Nanobody variants against a retrotransposon protein from Cucumis melo

Target sequence: MIAEWPARTLANDNHVRMEFFRILREMPELRSLDRALLQRHLLSHMDDLRGFVLMLEDEREGFCRVLLRDIMR

Starting nanobody, numbered sequentially rather than by an antibody scheme: EVQLVESGGGLVQPGGSLTLSCAASGFISDVPLTAWYRQAPGKKRELVAGIFKSGSTFYMDSVKGRFTISRDNAKNSVYLQMNSLRAEDTAVYYCAAYGSPSALSVEPRRYWGQGTLVTVSS

A model of the two together, with the target as the first chain:
């Protein structure tokens, strides 16, 4: 079950980062290198990270695969 | 608050091109993510491509290299340029915007347009 977010929490960058780490923890299929690459990329692109945390759970795996392919070339 | 209206769908032959438009009633530049989805008859809706507030874009494997998403903030619109169309691209295409420009809610919310039909037929 996805935990509830207080509405004001996502306006704060730190809370967006906290939600990001929660989401990654709930994706056990990600390998350690993939997780590190996603973190490095998205934490340096906060507007993109805000969009990522708003995706539905079933969309994130596909997006992560595409993003990893794009940043690794 | 955001109302979305898709247009530009139609009938096209394989290998052809089509440009879809998504006009928004709110400020599309303020939303964290705008995306195109599609739903073929009898299939589940699938994500196609998206554009973040930053202007960064992504494409699912099935359309990468053939489709291009773009945004025109002055016209408050998002576009999907579809090239090298195939029969499997036949679907109703939906524009979606994530969240409200004024605040993020406790739950993610998506706003949908009515859809525009794309038919690719030889």
């Amino acid at each position: 079950m996805i935990a509830e977010w207080p509405a004001r929490t996502l306006a704060n960058d730190n809370h967006v980062r906290m939600e990001f780490f929660r989401i990654l923890r709930e994706m056990p299929e990600l390998r350690s290198l993939d997780r590190a690459l996603l973190q490095r990329h998205l934490l340096s692109h906060m507007d993109d990270l805000r969009g990522f945390v708003l995706m539905l759970e079933d969309e994130r795996e596909g997006f992560c695969r595409v993003l990893l392919r794009d940043i690794m070339r | 608050e955001v109302q979305l209206v898709e247009s530009g769908g139609g009938l096209v032959q394989p290998g052809g091109s089509l440009t879809l438009s998504c006009a928004a009633s709110g400020f599309i530049s303020d939303v964290p993510l705008t995306a195109w989805y599609r739903q073929a008859p009898g299939k589940k809706r699938e994500l196609v491509a998206g554009i973040f507030k930053s202007g960064s874009t992504f494409y699912m494997d099935s359309v990468k290299g053939r489709f291009t998403i773009s945004r025109d903030n002055a016209k408050n619109s998002v576009y999907l340029q579809m090239n090298s169309l195939r029969a499997e691209d036949t679907a109703v295409y939906y524009c979606a915007a994530y969240g409200s420009p004024s605040a993020l809610s406790v739950e993610p919310r998506r706003y949908w347009g009515q859809g525009t039909l794309v038919t690719v037929s030889s």

All structures and effects on binding here are computed predictions, not measurements.

1. The binder's Phe52, in CDR2, rests against target Asp48, Gly51, Met55 and Phe63. Does mutating phenylalanine 52 to tyrosine give a stronger binder than the starting design, or a weaker one? A far weaker one is predicted. The design has no reliable placement on the target, probably because this snug, largely nonpolar site cannot accommodate an added hydroxyl.

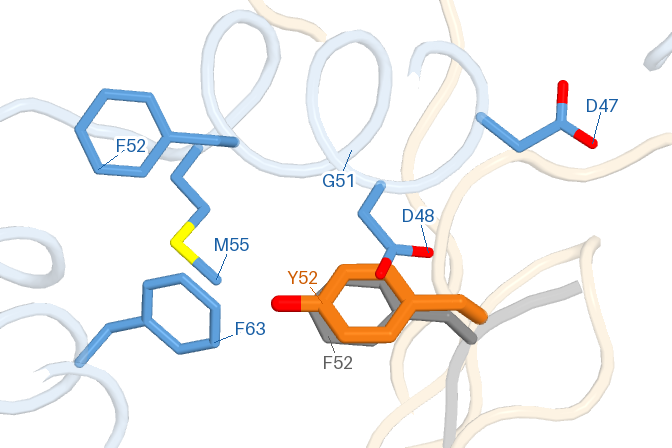
Phenylalanine 52 to tyrosine, with the old side chain gray, the new one orange, and target residues including Asp48, Met55 and Phe63 blue. Dashes in these pictures mark polar contacts in a single prediction; the text follows the consensus of the predictions, so the two can differ.

2. Pro32 in CDR1 lies against target Arg50 and Leu54. Does proline 32 to tryptophan leave binding better or worse? Worse, by prediction, so the starting design remains the current lead. No dependable binding arrangement emerges, which suggests that the bulky indole does not fit where the compact proline sits.

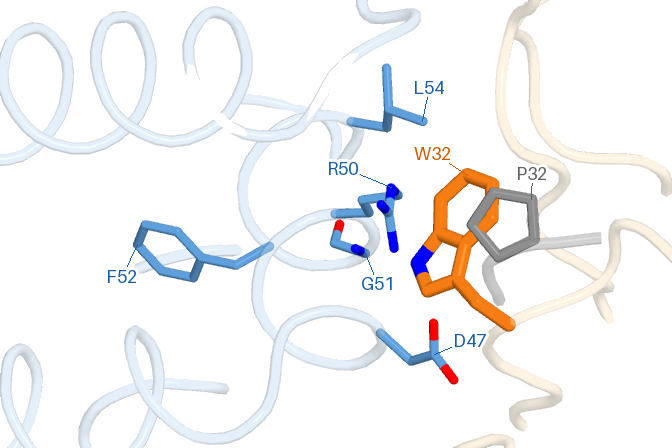
Proline 32 to tryptophan, beside target Asp47, Arg50 and Leu54.

3. Pro108 in CDR3 contacts target Leu54. Does binding get worse or better with proline 108 to glutamate? Better, the prediction says, and this design becomes the current lead. The binder repositions, but Glu108 has no consistent partner, so its contacts do not explain the gain. Removing proline may free the loop's backbone.

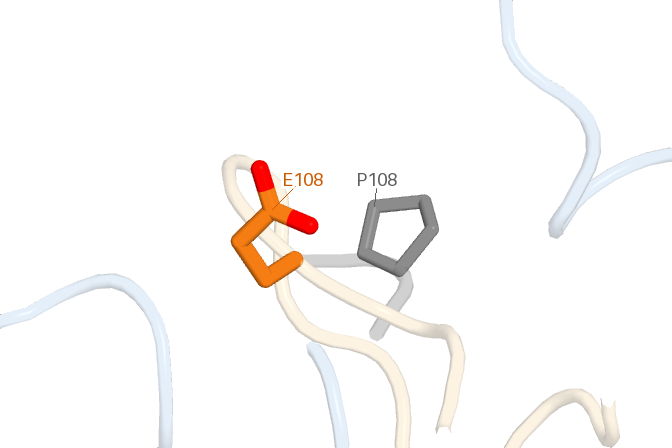
Proline 108 to glutamate, with the old binder overlaid on the new pose.

4. In the current lead, Leu104 of CDR3 sits against target Ala7. Should leucine 104 to glycine be avoided? Not necessarily; it is predicted to be neutral, and the lead is unchanged. The binder moves and glycine makes no lasting contact, so the leucine's contact seems to be worth little.

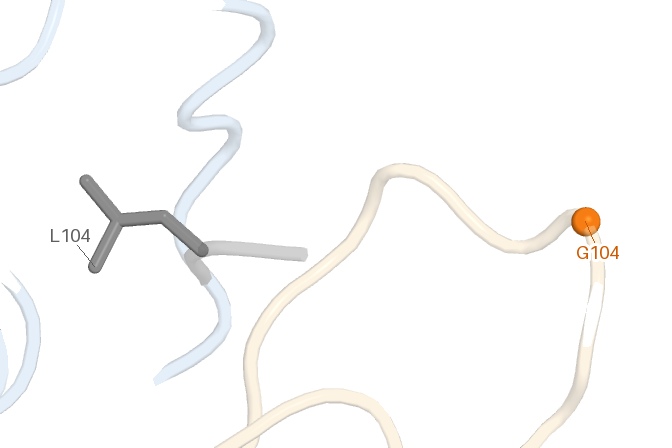
Leucine 104 to glycine, with the old binder overlaid on the new pose.

5. Leucine 104 to phenylalanine enlarges the same side chain next to target Ala7. Is the effect on affinity positive, negative or null? About null, as computed, and leucine stays. The pose changes and the ring only grazes target Trp5, apparently finding no pocket to fill.

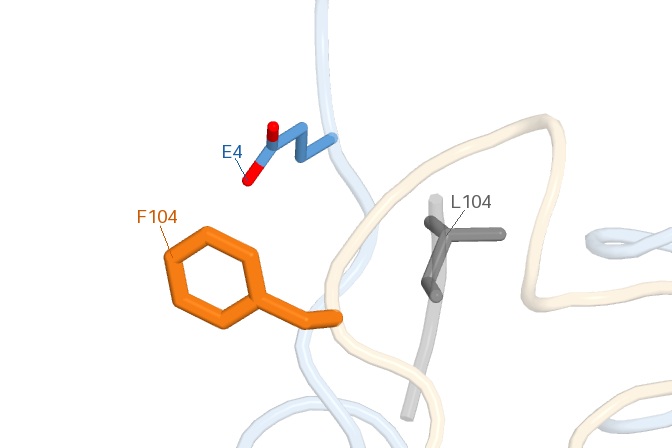
Leucine 104 to phenylalanine, overlaid in the new pose near target Glu4.

6. Ala103 in CDR3 just brushes target Arg8. Would alanine 103 to lysine tighten or loosen the grip on the target? It is predicted to loosen it greatly. The binder can no longer be placed with confidence. A long, positive side chain near Arg8 could cause both repulsion and crowding.

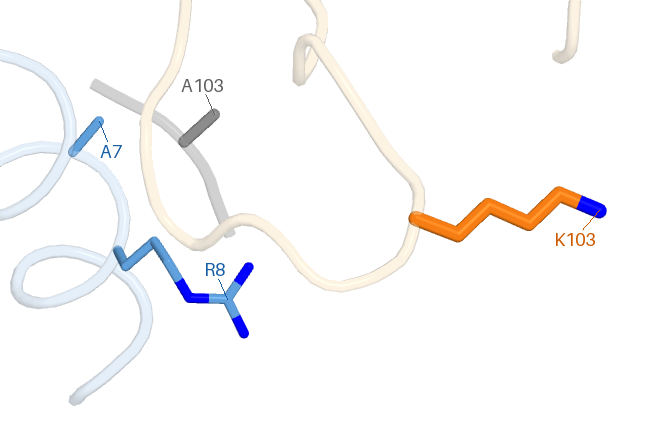
Alanine 103 to lysine, laid onto the earlier pose beside target Ala7 and Arg8.

7. Tyr98 in CDR3 contacts target Leu54 and Met55 and hydrogen-bonds to Glu59. Does tyrosine 98 to leucine make a stronger or a weaker binder than the current lead? A much stronger one is predicted, and this design, carrying Leu98 and Glu108, takes the lead. Leucine keeps only the Leu54 contact, but the binder resettles and its Arg110 gains a hydrogen bond to the backbone of target Leu54. The smaller side chain may allow a fit that outweighs the lost contacts.

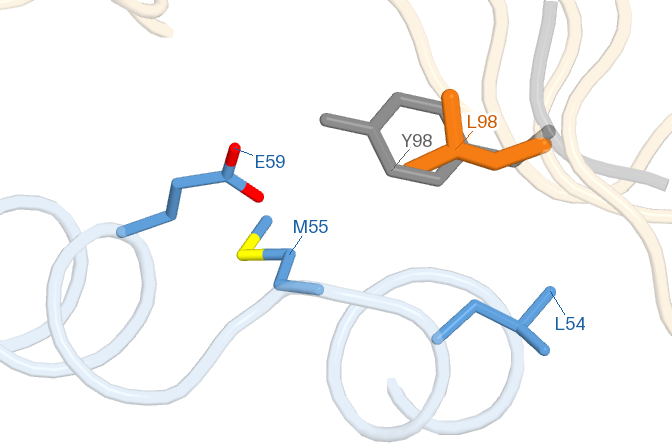
Tyrosine 98 to leucine, with target Leu54, Met55 and Glu59.

8. Ser102 in CDR3 has no regular partner on the target. Does serine 102 to arginine leave binding better or worse? Neither; predicted binding is about equal, and serine stays. Arginine finds no partner either, so this position probably faces solvent.

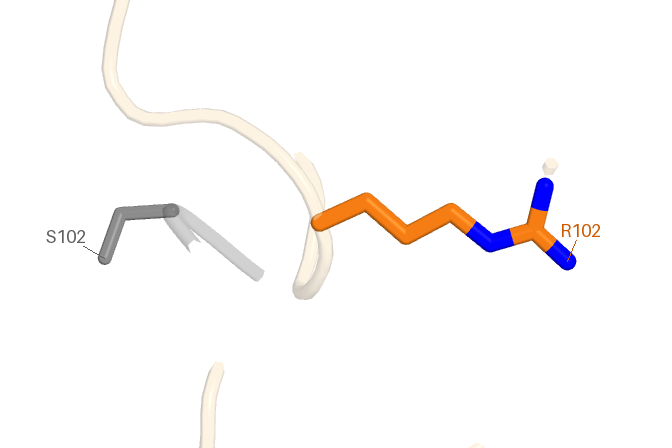
Serine 102 to arginine, with the old binder overlaid on the new pose.

9. Arg110 in CDR3 forms a salt bridge with target Glu59, hydrogen-bonds to the Leu54 backbone and lies along Leu56. Does binding get worse or better with arginine 110 to lysine? Much worse, according to the prediction. Lysine only skims Leu56 and Glu59. Charge alone seems insufficient, since arginine's broad guanidinium group can span partners that lysine's single amine does not.

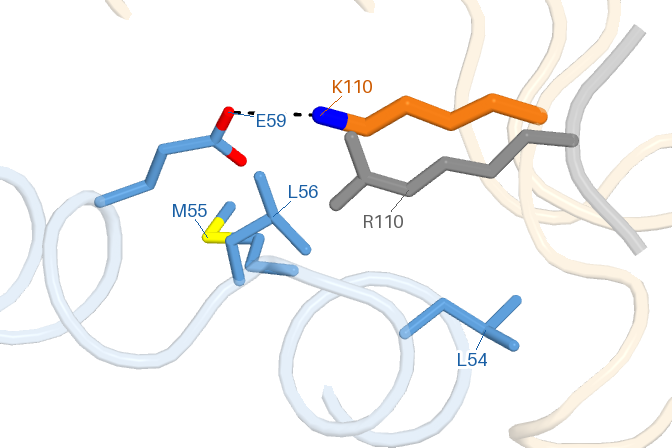
Arginine 110 to lysine, with target Leu54, Leu56 and Glu59.

10. Leu33 in CDR1 touches target Gly51 and Met55. Should leucine 33 to isoleucine be avoided? Yes, predicted binding drops. The binder shifts, and isoleucine keeps Gly51 but loses Met55. Branching closer to the backbone probably gives it a poorer shape for reaching the methionine.

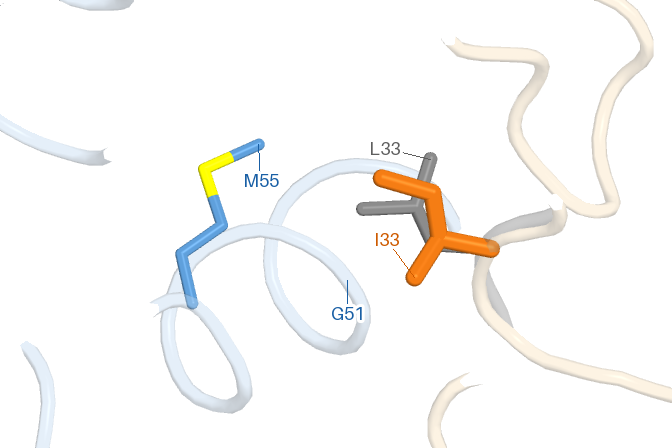
Leucine 33 to isoleucine, with target Gly51 and Met55.

11. Arginine 110 to leucine puts a nonpolar side chain where the binder meets target Leu54, Leu56 and Glu59. Is the effect on affinity positive, negative or null? Strongly negative, as modelled. No trustworthy pose results, plausibly because leucine can supply neither the salt bridge nor the side-chain hydrogen bond.

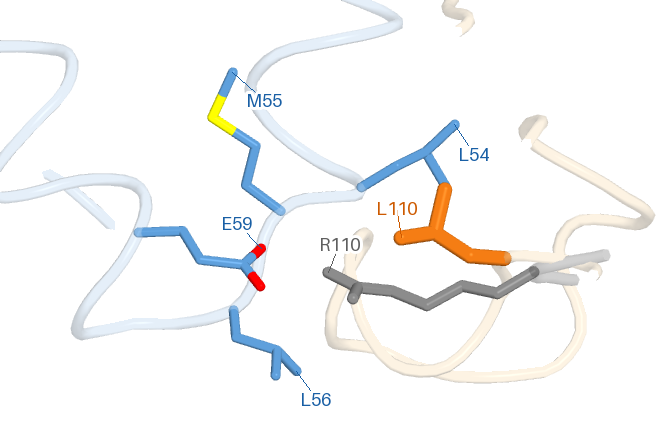
Arginine 110 to leucine, laid onto the earlier pose beside target Leu54, Leu56 and Glu59.

12. Val106 in CDR3 makes glancing contact with target Pro6. Would valine 106 to alanine tighten or loosen the grip? Neither is expected, and valine is retained. The pose moves and alanine holds no contact, suggesting that valine contributes little in the current lead.

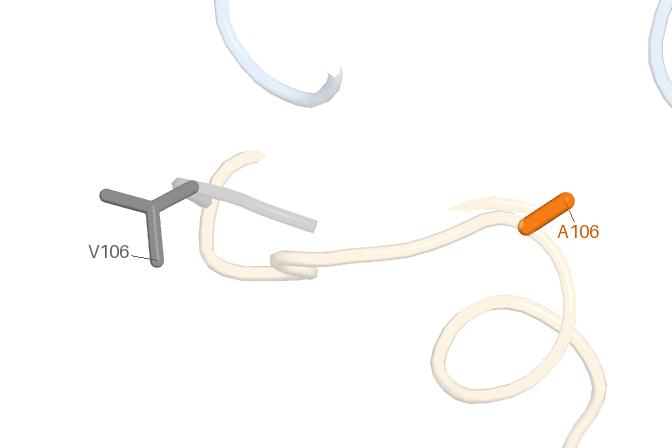
Valine 106 to alanine, with the old binder overlaid on the new pose.

13. In the current lead, the binder's Glu108 now rests on target Leu54. Does glutamate 108 to phenylalanine give a stronger binder or a weaker one? A stronger one is predicted, and it becomes the lead. Phe108 contacts target Arg8, Leu10, Glu19 and Leu54, and its backbone hydrogen-bonds to that of Arg8. Binder Val106 gains packing and a backbone-to-backbone hydrogen bond with target Leu10, while binder Ser105 meets target Ala11. The ring probably anchors CDR3 so that it can pair with this target loop.

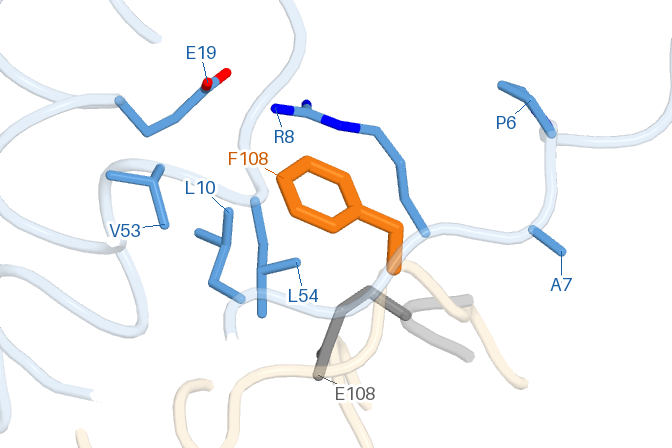
Glutamate 108 to phenylalanine, with target Arg8, Leu10, Glu19 and Leu54.

14. Gly99 in CDR3 lightly touches target Leu54. Does glycine 99 to phenylalanine leave binding better or worse? Far worse, by prediction. The ring finds no stable contact and the binder moves, parting its Ser105 from target Ala11 and its Val106 from target Val16 and Arg50. The loop may need glycine's small size or flexibility to take its shape.

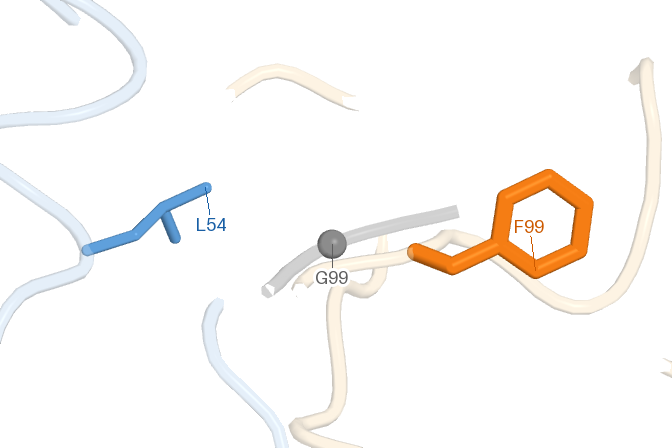
Glycine 99 to phenylalanine, beside target Leu54.

15. The binder's Arg110 now contacts target Trp5 as well as Leu54, Leu56 and Glu59. Does binding get worse or better with arginine 110 to isoleucine? It is predicted to get far worse. Isoleucine retains only Leu56. In the altered pose, binder Phe58, Leu98 and Ser105 lose target Met55, Leu54 and Ala11, respectively, so arginine's polar bonds appear to position much of the interface.

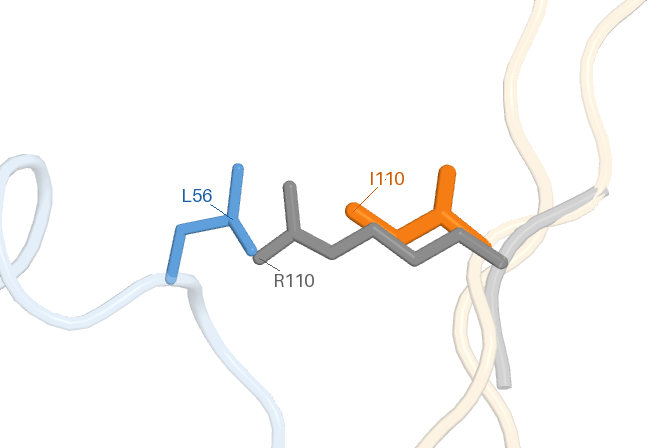
Arginine 110 to isoleucine, overlaid in the new pose beside target Leu56.

16. Ser54 in CDR2 hydrogen-bonds to target Asp48. Should serine 54 to arginine be avoided? Yes, computed binding falls sharply. Arginine forms a salt bridge with Asp48 and touches target His45, while binder Val106 loses target Val16. These contacts do not explain so large a drop, though confining a long, charged side chain may be costly.

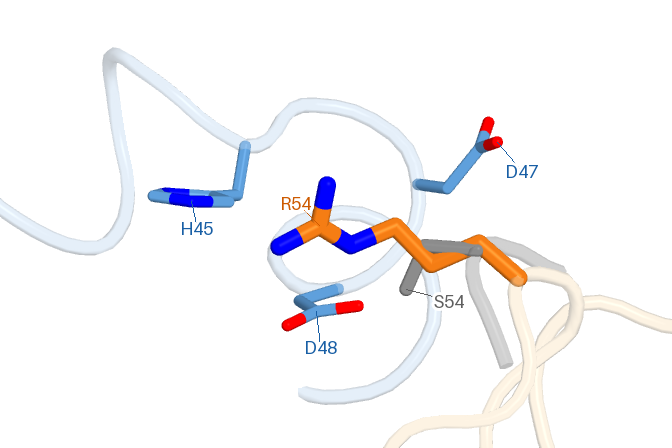
Serine 54 to arginine, with target His45, Asp47 and Asp48.

17. The binder's Leu104 now grazes target Ala11, Asn12, Asp13 and Arg50. Is the effect of leucine 104 to isoleucine on affinity positive, negative or null? Essentially null in the prediction, so the lead stands. Isoleucine brushes only Ala11 and Asn12. As with glycine and phenylalanine, the position seems too peripheral to matter much.

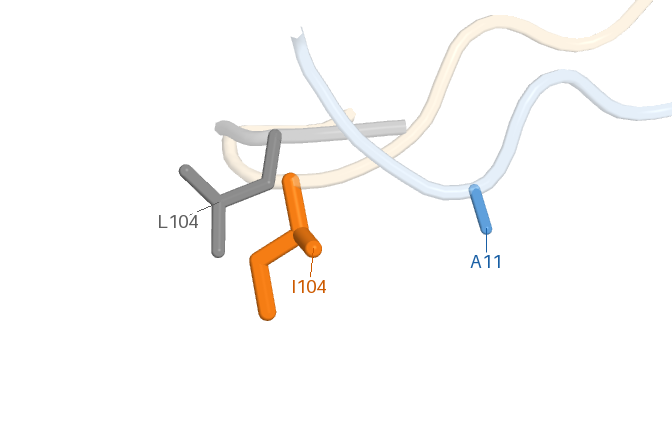
Leucine 104 to isoleucine, near target Ala11.

Design 13 is the best overall, with far better predicted binding than the start. It differs from the start by two mutations, tyrosine 98 to leucine and proline 108 to phenylalanine.

Its sequence: EVQLVESGGGLVQPGGSLTLSCAASGFISDVPLTAWYRQAPGKKRELVAGIFKSGSTFYMDSVKGRFTISRDNAKNSVYLQMNSLRAEDTAVYYCAALGSPSALSVEFRRYWGQGTLVTVSS

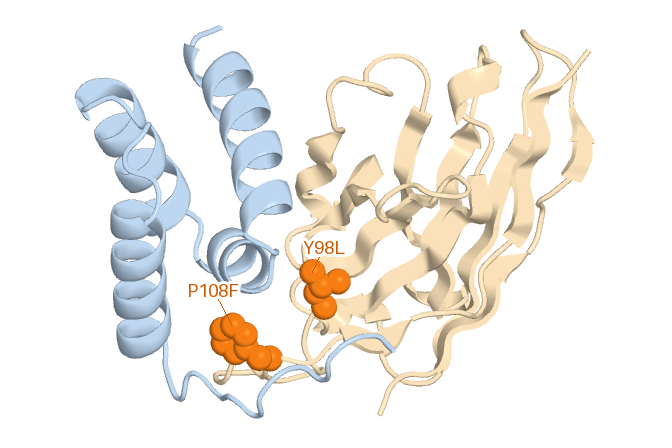
The final complex, with the target pale blue, the binder pale orange and the side chains that differ from the start as orange spheres.

The predictions favor a binder that covers target Gly51, Leu54, Met55 and Phe63 with closely fitting nonpolar side chains: Pro32, Leu33, Phe52 and Leu98. They also favor phenylalanine at binder position 108, which links target Leu54 to the loop around Arg8 and Leu10, where CDR3 pairs backbone to backbone.

The preferred polar anchors are the binder's Arg110, holding target Glu59 and the Leu54 backbone, and its small Ser54, facing target Asp48. Framework residues Tyr37, Asp61 and Lys64 add modelled bonds to target Glu59, Arg69 and Asp70, respectively, though no mutation tests them.

The predictions argue against replacing binder Arg110, even with lysine, against isoleucine at 33, and against the larger side chains tried at 32, 52, 54, 99 and 103. Binder positions 102 and 104 tolerate the changes tried without benefit. So does 106, but it is tested only before Phe108 brings it against the target.